# Changing a minibinder against TsaE

The target was the bacterial tRNA threonylcarbamoyladenosine biosynthesis protein TsaE.

Target sequence: MEIKIQSLEQIHEAAREFISAMGDNTVFALYGKMGAGKTTFVKALCEELGVSDVITSPTFAIVNEYRSDEGGELIYHFDFYRIKKLSEVYDMGYEDYFYSGALCFIEWPELVEELLPGDAVKVTIEELEDGTRKIVIND

Starting binder sequence: RRRARRRMNAEEEEQAAVLRREAERELGAVVESISLYGLVYNVRAVLESGRRVRVFIPADTAELLAEESRRQ

A model of the two together, with the target as the first chain:
């Protein structure tokens, strides 16, 4: 499945389309270059899922835990950019998140590729030459 | 499998203090606690809205932040 929008200003439209396409999947691995809009997209996803005070991750954090106002569902936003070794991911107890049944949006999943669930959905976000964003869901 | 919470030594307490300042600055929040599990700090904070959040920071990152703070 492919979602195209003219710019990041329309990221909430992309988030709404993505949410309608998630099905029963809970773990989403977001691939893309720095600046492609991954964090902006996750923020939009959380907001559209009913999180009222979504914050951007601190520049040094691995995971943020959010709770939706629309029923109290837990949503986890991972950013593995600063991981130096997999032992850090084990120490945080990643299995308690990936296999929890809660929504997991994972930035920089290539740094933890071998730890991703086999049924994790791969999502690619890229900026095209004309400023269009292309979001591809590789289900 | 999550590692058990462990007691912080003096250097780790300094790292936690730096993490508190940085997390409060970046989140606009009040940090309730910082715990250490293996190589990862778990920061629990309360946002202005009253909502609670948890943030995990690698110990290597905390060491770097503390070193940068001492150079300033």
């Amino acid at each position: 499945m492919e979602i195209k929008i003219q710019s990041l200003e329309q990221i909430h439209e992309a988030a709404r389309e993505f949410i309608s396409a998630m099905g029963d999947n809970t773990v989403f691995a977001l691939y893309g270059k720095m600046g492609a809009g991954k964090t902006t997209f996750v923020k939009a996803l959380c907001e559209e899922l009913g999180v009222s005070d979504v914050i951007t991750s601190p520049t040094f954090a691995i995971v943020n835990e959010y709770r939706s106002d629309e029923g109290g569902e837990l949503i986890y936003h991972f950013d593995f950019y600063r991981i130096k070794k997999l032992s850090e991911v084990y120490d945080m107890g990643y299995e308690d998140y990936f296999y929890s049944g809660a929504l997991c949006f994972i930035e920089w999943p290539e740094l933890v590729e071998e730890l991703l669930p086999g049924d994790a959905v791969k999502v690619t976000i890229e900026e095209l030459e004309d400023g269009t964003r292309k979001i591809v869901i590789n289900d | 499998r999550r590692r058990a919470r462990r007691r912080m030594n003096a250097e780790e307490e300094e790292q936690a203090a730096v993490l508190r300042r940085e997390a409060e600055r970046e989140l606009g929040a009040v940090v309730e606690s910082i715990s250490l599990y293996g190589l990862v700090y778990n920061v629990r904070a309360v946002l202005e809205s009253g909502r609670r959040v948890r943030v995990f920071i690698p110990a290597d990152t905390a060491e770097l932040l503390a070193e940068e703070s001492r150079r300033q």

All structures and binding outcomes here were computed, not measured.

## Trial 1: L19F+L39E+R54Q

L19F+L39E+R54Q was predicted to be roughly neutral, so the starting design remained the current lead. In a binder loop, E39 kept leucine's backbone hydrogen bond to target D91 and added a salt bridge to target K85, but placed negative charge near target E88 and D91. On binder strand 3, R54Q traded a salt bridge with target E65 for a hydrogen bond to target Y97. These gains and costs may have cancelled. Binder position 19, in helix 1, made no steady contact either way.

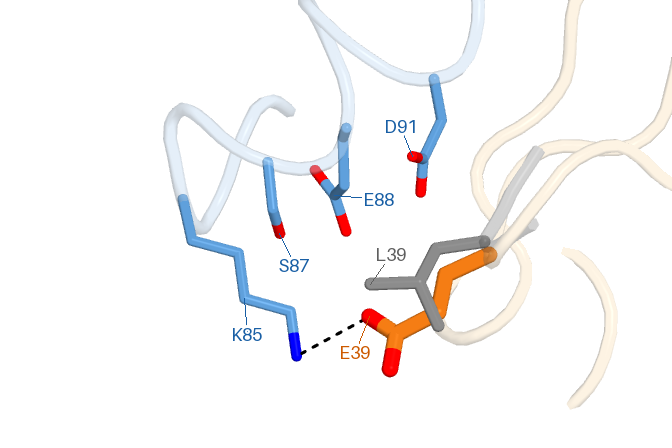
Binder change L39E, with the old side chain gray, the new one orange and target K85, S87, E88 and D91 blue. Dashes in these pictures mark polar contacts in a single prediction; the text follows the consensus of the predictions, so the two can differ.

## Trial 2: R54K

The predicted binding verdict for R54K was steady, and the change was not kept. Lysine preserved the positive charge that binder R54 had paired with target E65, but the modelled complex was too uncertain to show whether that salt bridge survived.

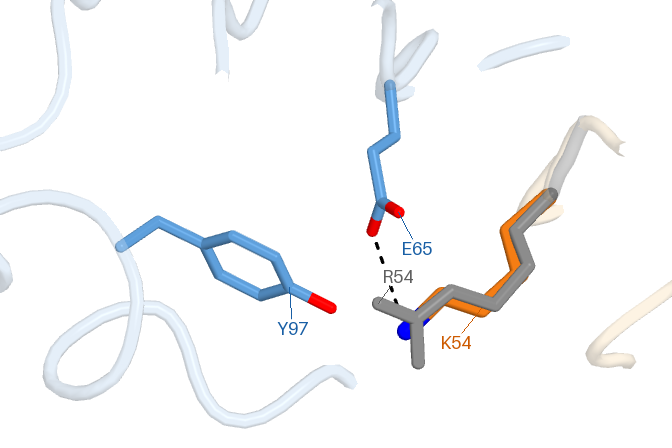
Binder change R54K with target E65 and Y97.

## Trial 3: R1K+V55L+T61K

The short version for R1K+V55L+T61K: little predicted change in binding, and nothing carried forward. Binder R1 had grazed target Y90, while binder V55 (strand 3) and T61 (helix 2) had rested against target A61 and F60, respectively. The replacements could not be placed reliably, leaving the tolerance unexplained.

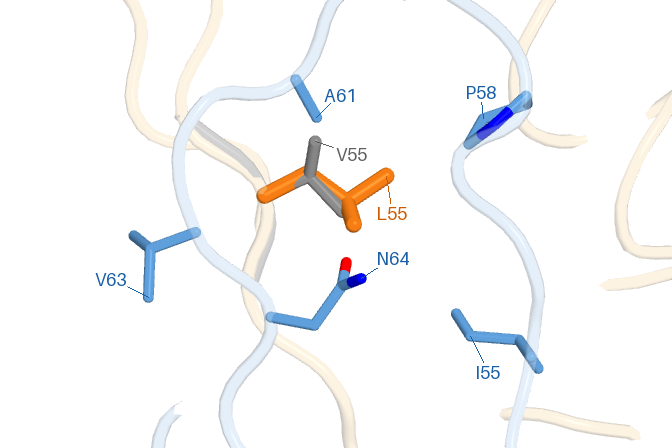
Binder change V55L with target I55, P58, A61, V63 and N64.

## Trial 4: R2K+R3Q+L27Q

Compared with the current lead, R2K+R3Q+L27Q was predicted to bind worse and was dropped. Binder R2 and R3, in the opening loop, had lightly touched the region around target D91, and binder L27 in helix 1 had leaned on target P58. Losing a positive charge or a hydrophobic contact may have hurt, but no dependable structure supported either explanation.

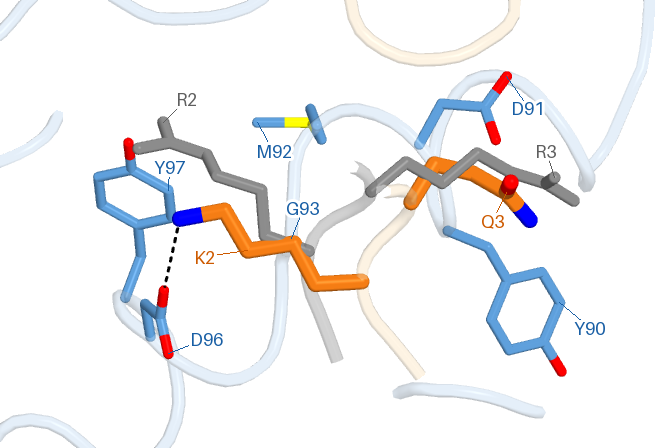
Binder changes R2K+R3Q with target Y90, D91, M92, G93, D96 and Y97.

## Trial 5: R2W+A23L+V55L

Swapped into the current lead, R2W+A23L+V55L impaired predicted binding and was discarded. Binder position 2 lost its charge near target D91 and D96, while binder positions 23 (helix 1) and 55 grew larger where they had met target F60 and A61. The new arrangement was uncertain. V55L had also appeared in a neutral trial, which hinted that the other changes mattered more.

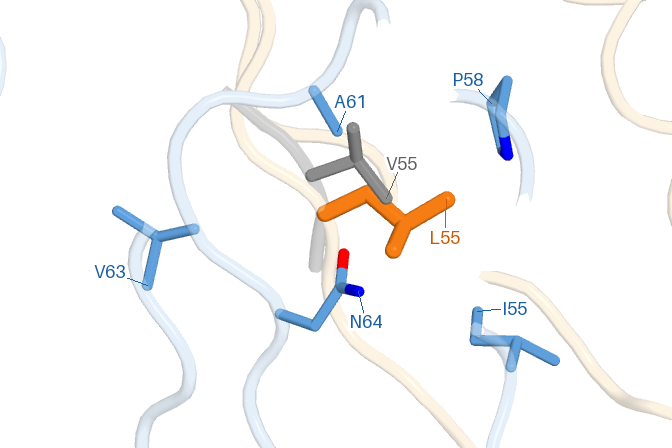
Binder change V55L beside target I55, P58, A61, V63 and N64.

## Trial 6: I57V+D60E+L64E

I57V+D60E+L64E was computed to be about neutral and was not adopted. I57V shortened a binder strand 3 side chain that had lain against target F60. In binder helix 2, D60E retained a negative charge that had sat near target E88, and L64 had lacked a stable target partner. The new contacts were unresolved, but both interface changes were chemically mild.

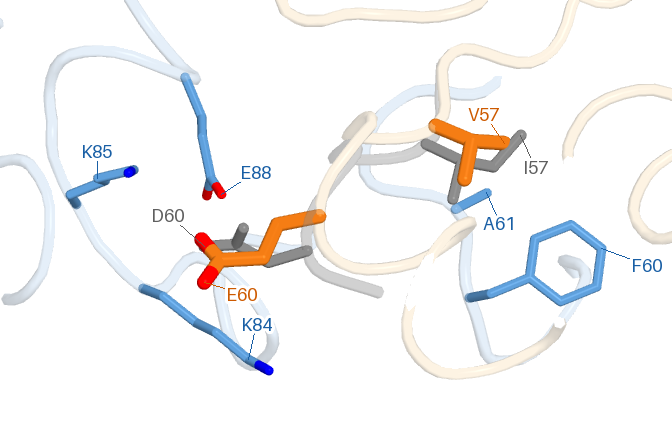
Binder changes I57V+D60E with target F60, A61, K84, K85 and E88.

## Trial 7: R54E+I57V+D60A

For R54E+I57V+D60A, the computed verdict was steady binding, so the current lead stayed. Alongside the shorter side chain at 57, the binder reversed the charge that had paired with target E65 and shed the like charge near target E88. A penalty and a benefit may have offset each other, or neither charge mattered much. The model was too uncertain to tell.

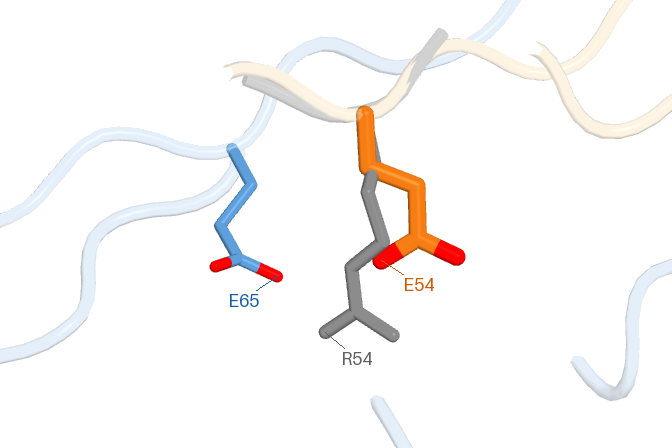
Binder change R54E with target E65.

## Trial 8: L47K+I57R+P58N

In short, L47K+I57R+P58N was expected to bind worse and was set aside. Binder L47 on strand 2 had brushed target D53 and I55. On strand 3, binder I57 had met target F60, and binder P58 had met target I62 and E88. All the replacements were polar or charged and plausibly suited the hydrophobic partners poorly, though their placement was unreliable.

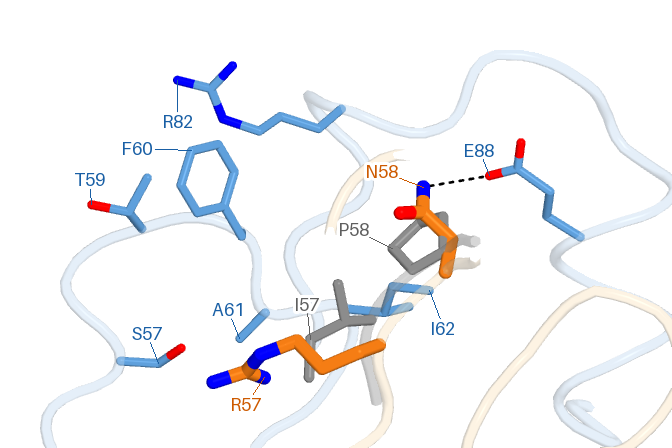
Binder changes I57R+P58N with target S57, T59, F60, A61, I62, R82 and E88.

## Trial 9: N42F+V53T+P58L

Against the current lead, N42F+V53T+P58L was predicted to bind far better, and it took over that role. On strand 2, binder N42 had made no lasting contact, whereas F42 settled against target M92, a good partner for an aromatic ring. Binder V53 had only skimmed target E65, but T53 hydrogen-bonded to its backbone. Binder L58 kept proline's contacts with target I62 and E88 and also reached target R82 and I83.

Elsewhere, binder R54 gained a backbone-to-backbone hydrogen bond with target E65 and a hydrogen bond to target Y76, while binder V40, R51 and V55 lost some packing. Better hydrophobic coverage and longer strand pairing probably contributed, but no single change could be credited.

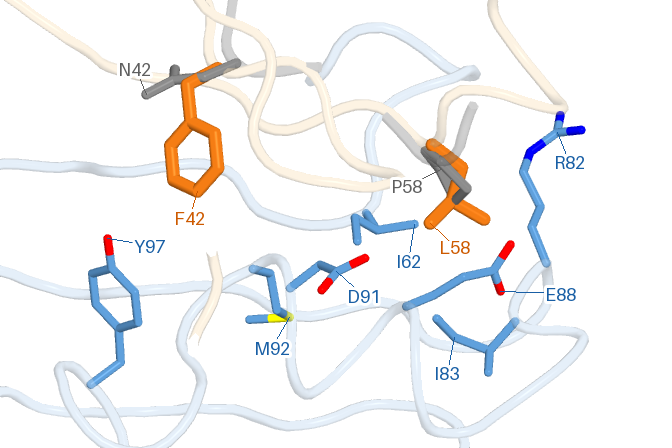
Binder changes N42F+P58L with target I62, R82, I83, E88, D91, M92 and Y97.

## Trial 10: E26Y+V55T+L58D

Introduced into the current lead, E26Y+V55T+L58D greatly weakened predicted binding and was dropped. In helix 1, binder Y26 kept glutamate's contact with target F60 and added target T56 and S57. Binder T55 turned a glancing contact into a hydrogen bond to the backbone of target V63.

Binder D58, however, lost leucine's close packing and brought negative charge near target I62 and E88. Backbone pairing of binder R54 with target E65, and of binder F56 with target V63, also disappeared. These losses probably outweighed the additions.

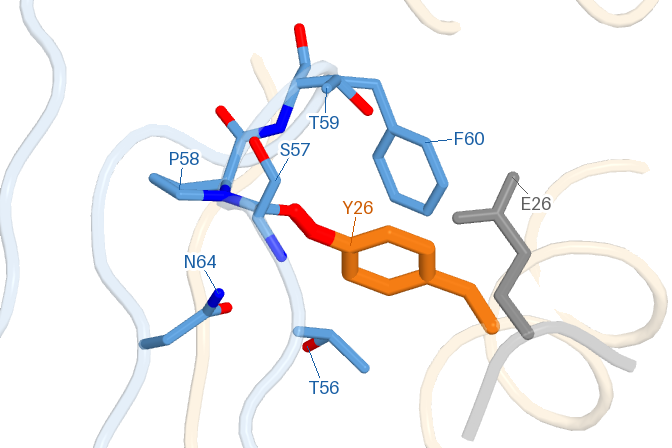
Binder change E26Y with target T56, S57, P58, T59, F60 and N64.

## Trial 11: L39R

L39R was predicted to be an essentially neutral change and was not kept. Binder R39 lost leucine's packing against target E88 and formed no salt bridge, despite its acidic neighbours. Its backbone hydrogen bond to target D91 persisted, as it had with glutamate, suggesting that this loop position depended little on its side chain.

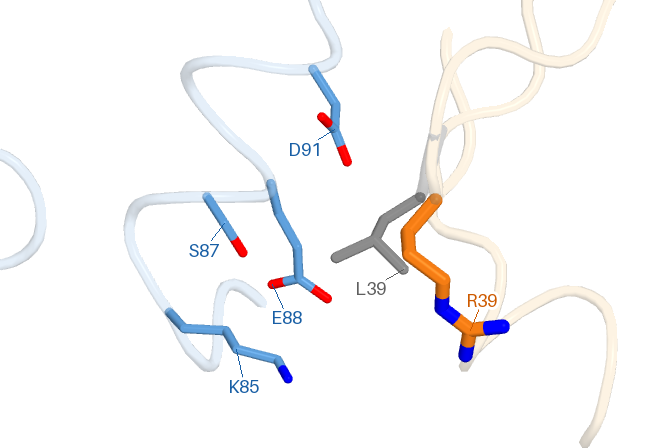
Binder change L39R with target K85, S87, E88 and D91.

## Trial 12: L27Y+F56Y+L58V

The predicted binding verdict for L27Y+F56Y+L58V was much worse, and the current lead stood. Binder L27 had only grazed target T56, but binder F56 had nestled against target V63, M92 and Y97. Adding a hydroxyl there may have been costly, as may shortening binder L58, which had reached target R82 and I83. No trustworthy structure emerged to distinguish these possibilities.

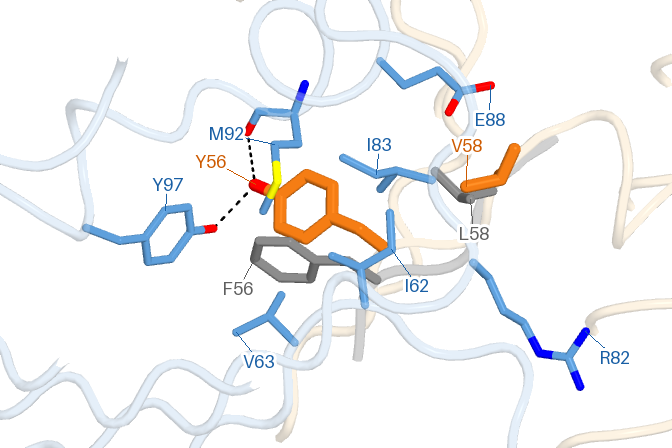
Binder changes F56Y+L58V with target I62, V63, R82, I83, E88, M92 and Y97.

## Trial 13: V40I+T53L+I57M

The short version for V40I+T53L+I57M: far worse predicted binding, so it was discarded. T53L removed the hydroxyl from the binder residue that had hydrogen-bonded to the backbone of target E65. V40I enlarged a binder strand 2 residue beside target D91 and M92, and I57M made the binder side chain beside target F60 and A61 more flexible. With the new geometry uncertain, the cause remained open.

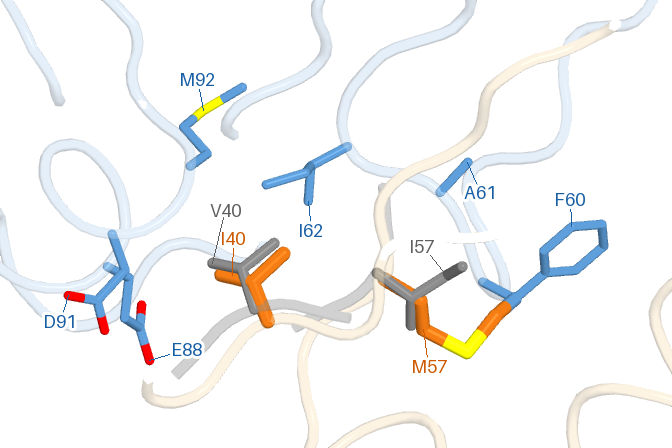
Binder changes V40I+I57M with target F60, A61, I62, E88, D91 and M92.

## Trial 14: F56V

The F56V variant was computed to bind better than the current lead and replaced it. Binder V56 kept the backbone hydrogen bonds to target I62 and V63 and fitted against both, giving up the ring's contacts with target M92 and Y97. Binder R54 exchanged its salt bridge to target E65 and hydrogen bond to target Y76 for a hydrogen bond to target Y97. Valine is β-branched and favors strands, so it may have supported the pairing better, even with less reach.

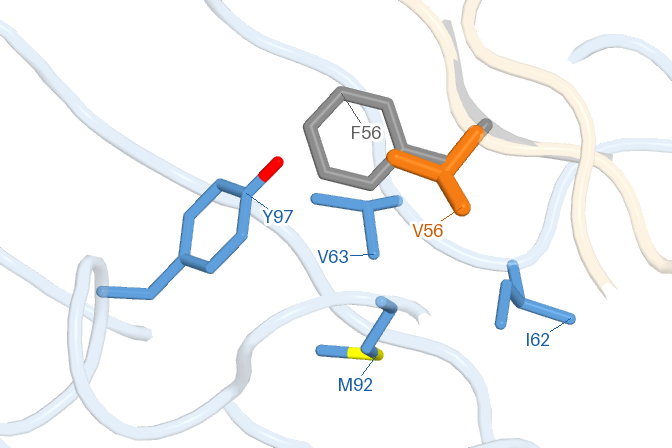
Binder change F56V with target I62, V63, M92 and Y97.

## Trial 15: F42W+R52Q+V56W

Placed in the current lead, F42W+R52Q+V56W reduced predicted binding and was not retained. Binder W42 lost phenylalanine's contact with target M92 and only brushed target Y97. Binder W56 kept the strand pairing, reached target M92 and Y97, and hydrogen-bonded to the latter. Binder position 52 on strand 3 stayed peripheral, near target E65. The large rings may have competed for the same patch, though neither was tested alone.

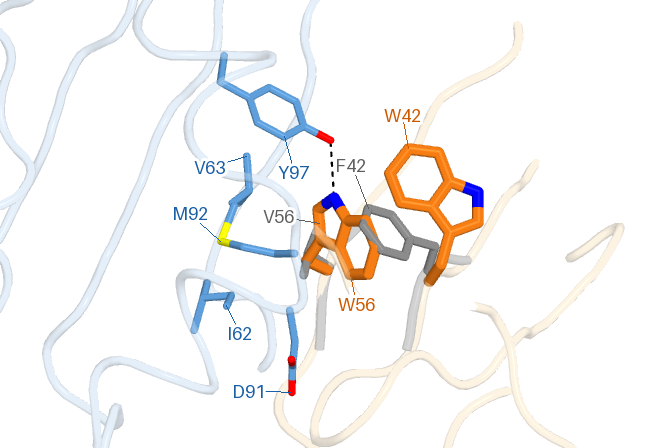
Binder changes F42W+V56W with target I62, V63, D91, M92 and Y97.

## Trial 16: L27S

L27S was modelled as roughly neutral and was not carried forward. Binder L27 had lightly touched target V54 and T56, and serine kept only the faint contact with T56. Neighbouring binder E26 gained a hydrogen bond to the backbone of target T59. In this design, leucine apparently contributed little at the interface's edge.

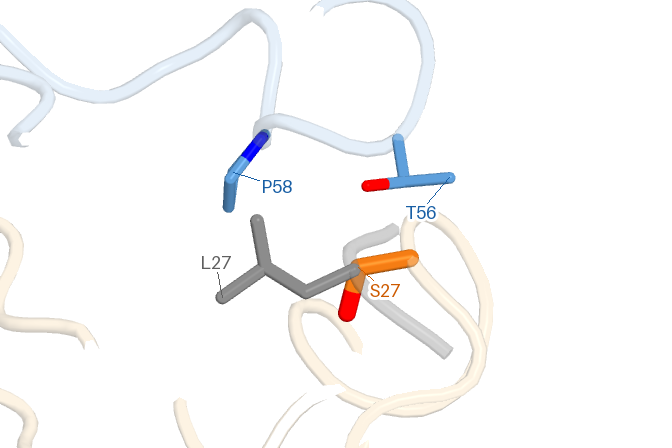
Binder change L27S with target T56 and P58.

## The final design: N42F+V53T+F56V+P58L

The best design combined the changes from trials 9 and 14. It was predicted to bind far better than the start, with a confidently modelled interface.

Final binder sequence: RRRARRRMNAEEEEQAAVLRREAERELGAVVESISLYGLVYFVRAVLESGRRTRVVILADTAELLAEESRRQ

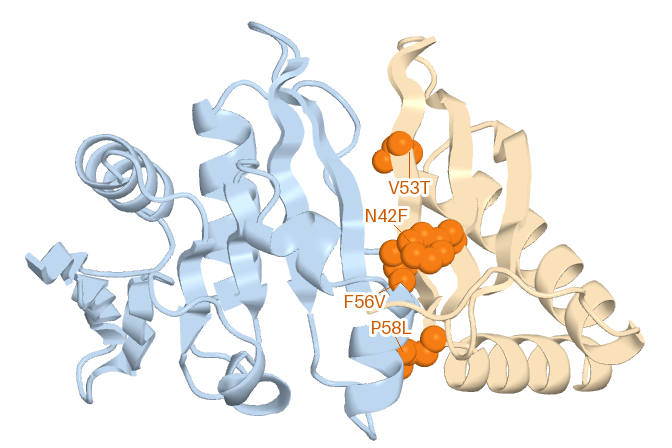
The final complex, with the target pale blue, the binder pale orange and side chains differing from the start as orange spheres.

## What TsaE wanted from a binder

The predictions favored a binder strand paired with target I62 and V63 and flanked by hydrophobic contacts. Valine at binder position 56 was the only improvement isolated by a single change. Phenylalanine at binder 42 against target M92, threonine at binder 53 bonding to the backbone of target E65, and leucine at binder 58 reaching target I62, R82 and I83 were favored as a group. Binder V40 against target M92 and binder I57 against target F60 and A61 completed this core.

Around it, binder R2, R3 and R51 formed modelled salt bridges with target aspartates, although their value was never isolated. Binder positions 39 and 54 tolerated varied side chains, and position 27 accepted serine in the final design.

The predictions disfavored combinations that put polar residues or valine at binder 58, larger rings at 42 and 56, long flexible side chains at 57, or leucine at 53. Each warning came from grouped changes and was therefore tentative. Overall, they favored preserving strand pairing and a close hydrophobic fit over simply adding contacts.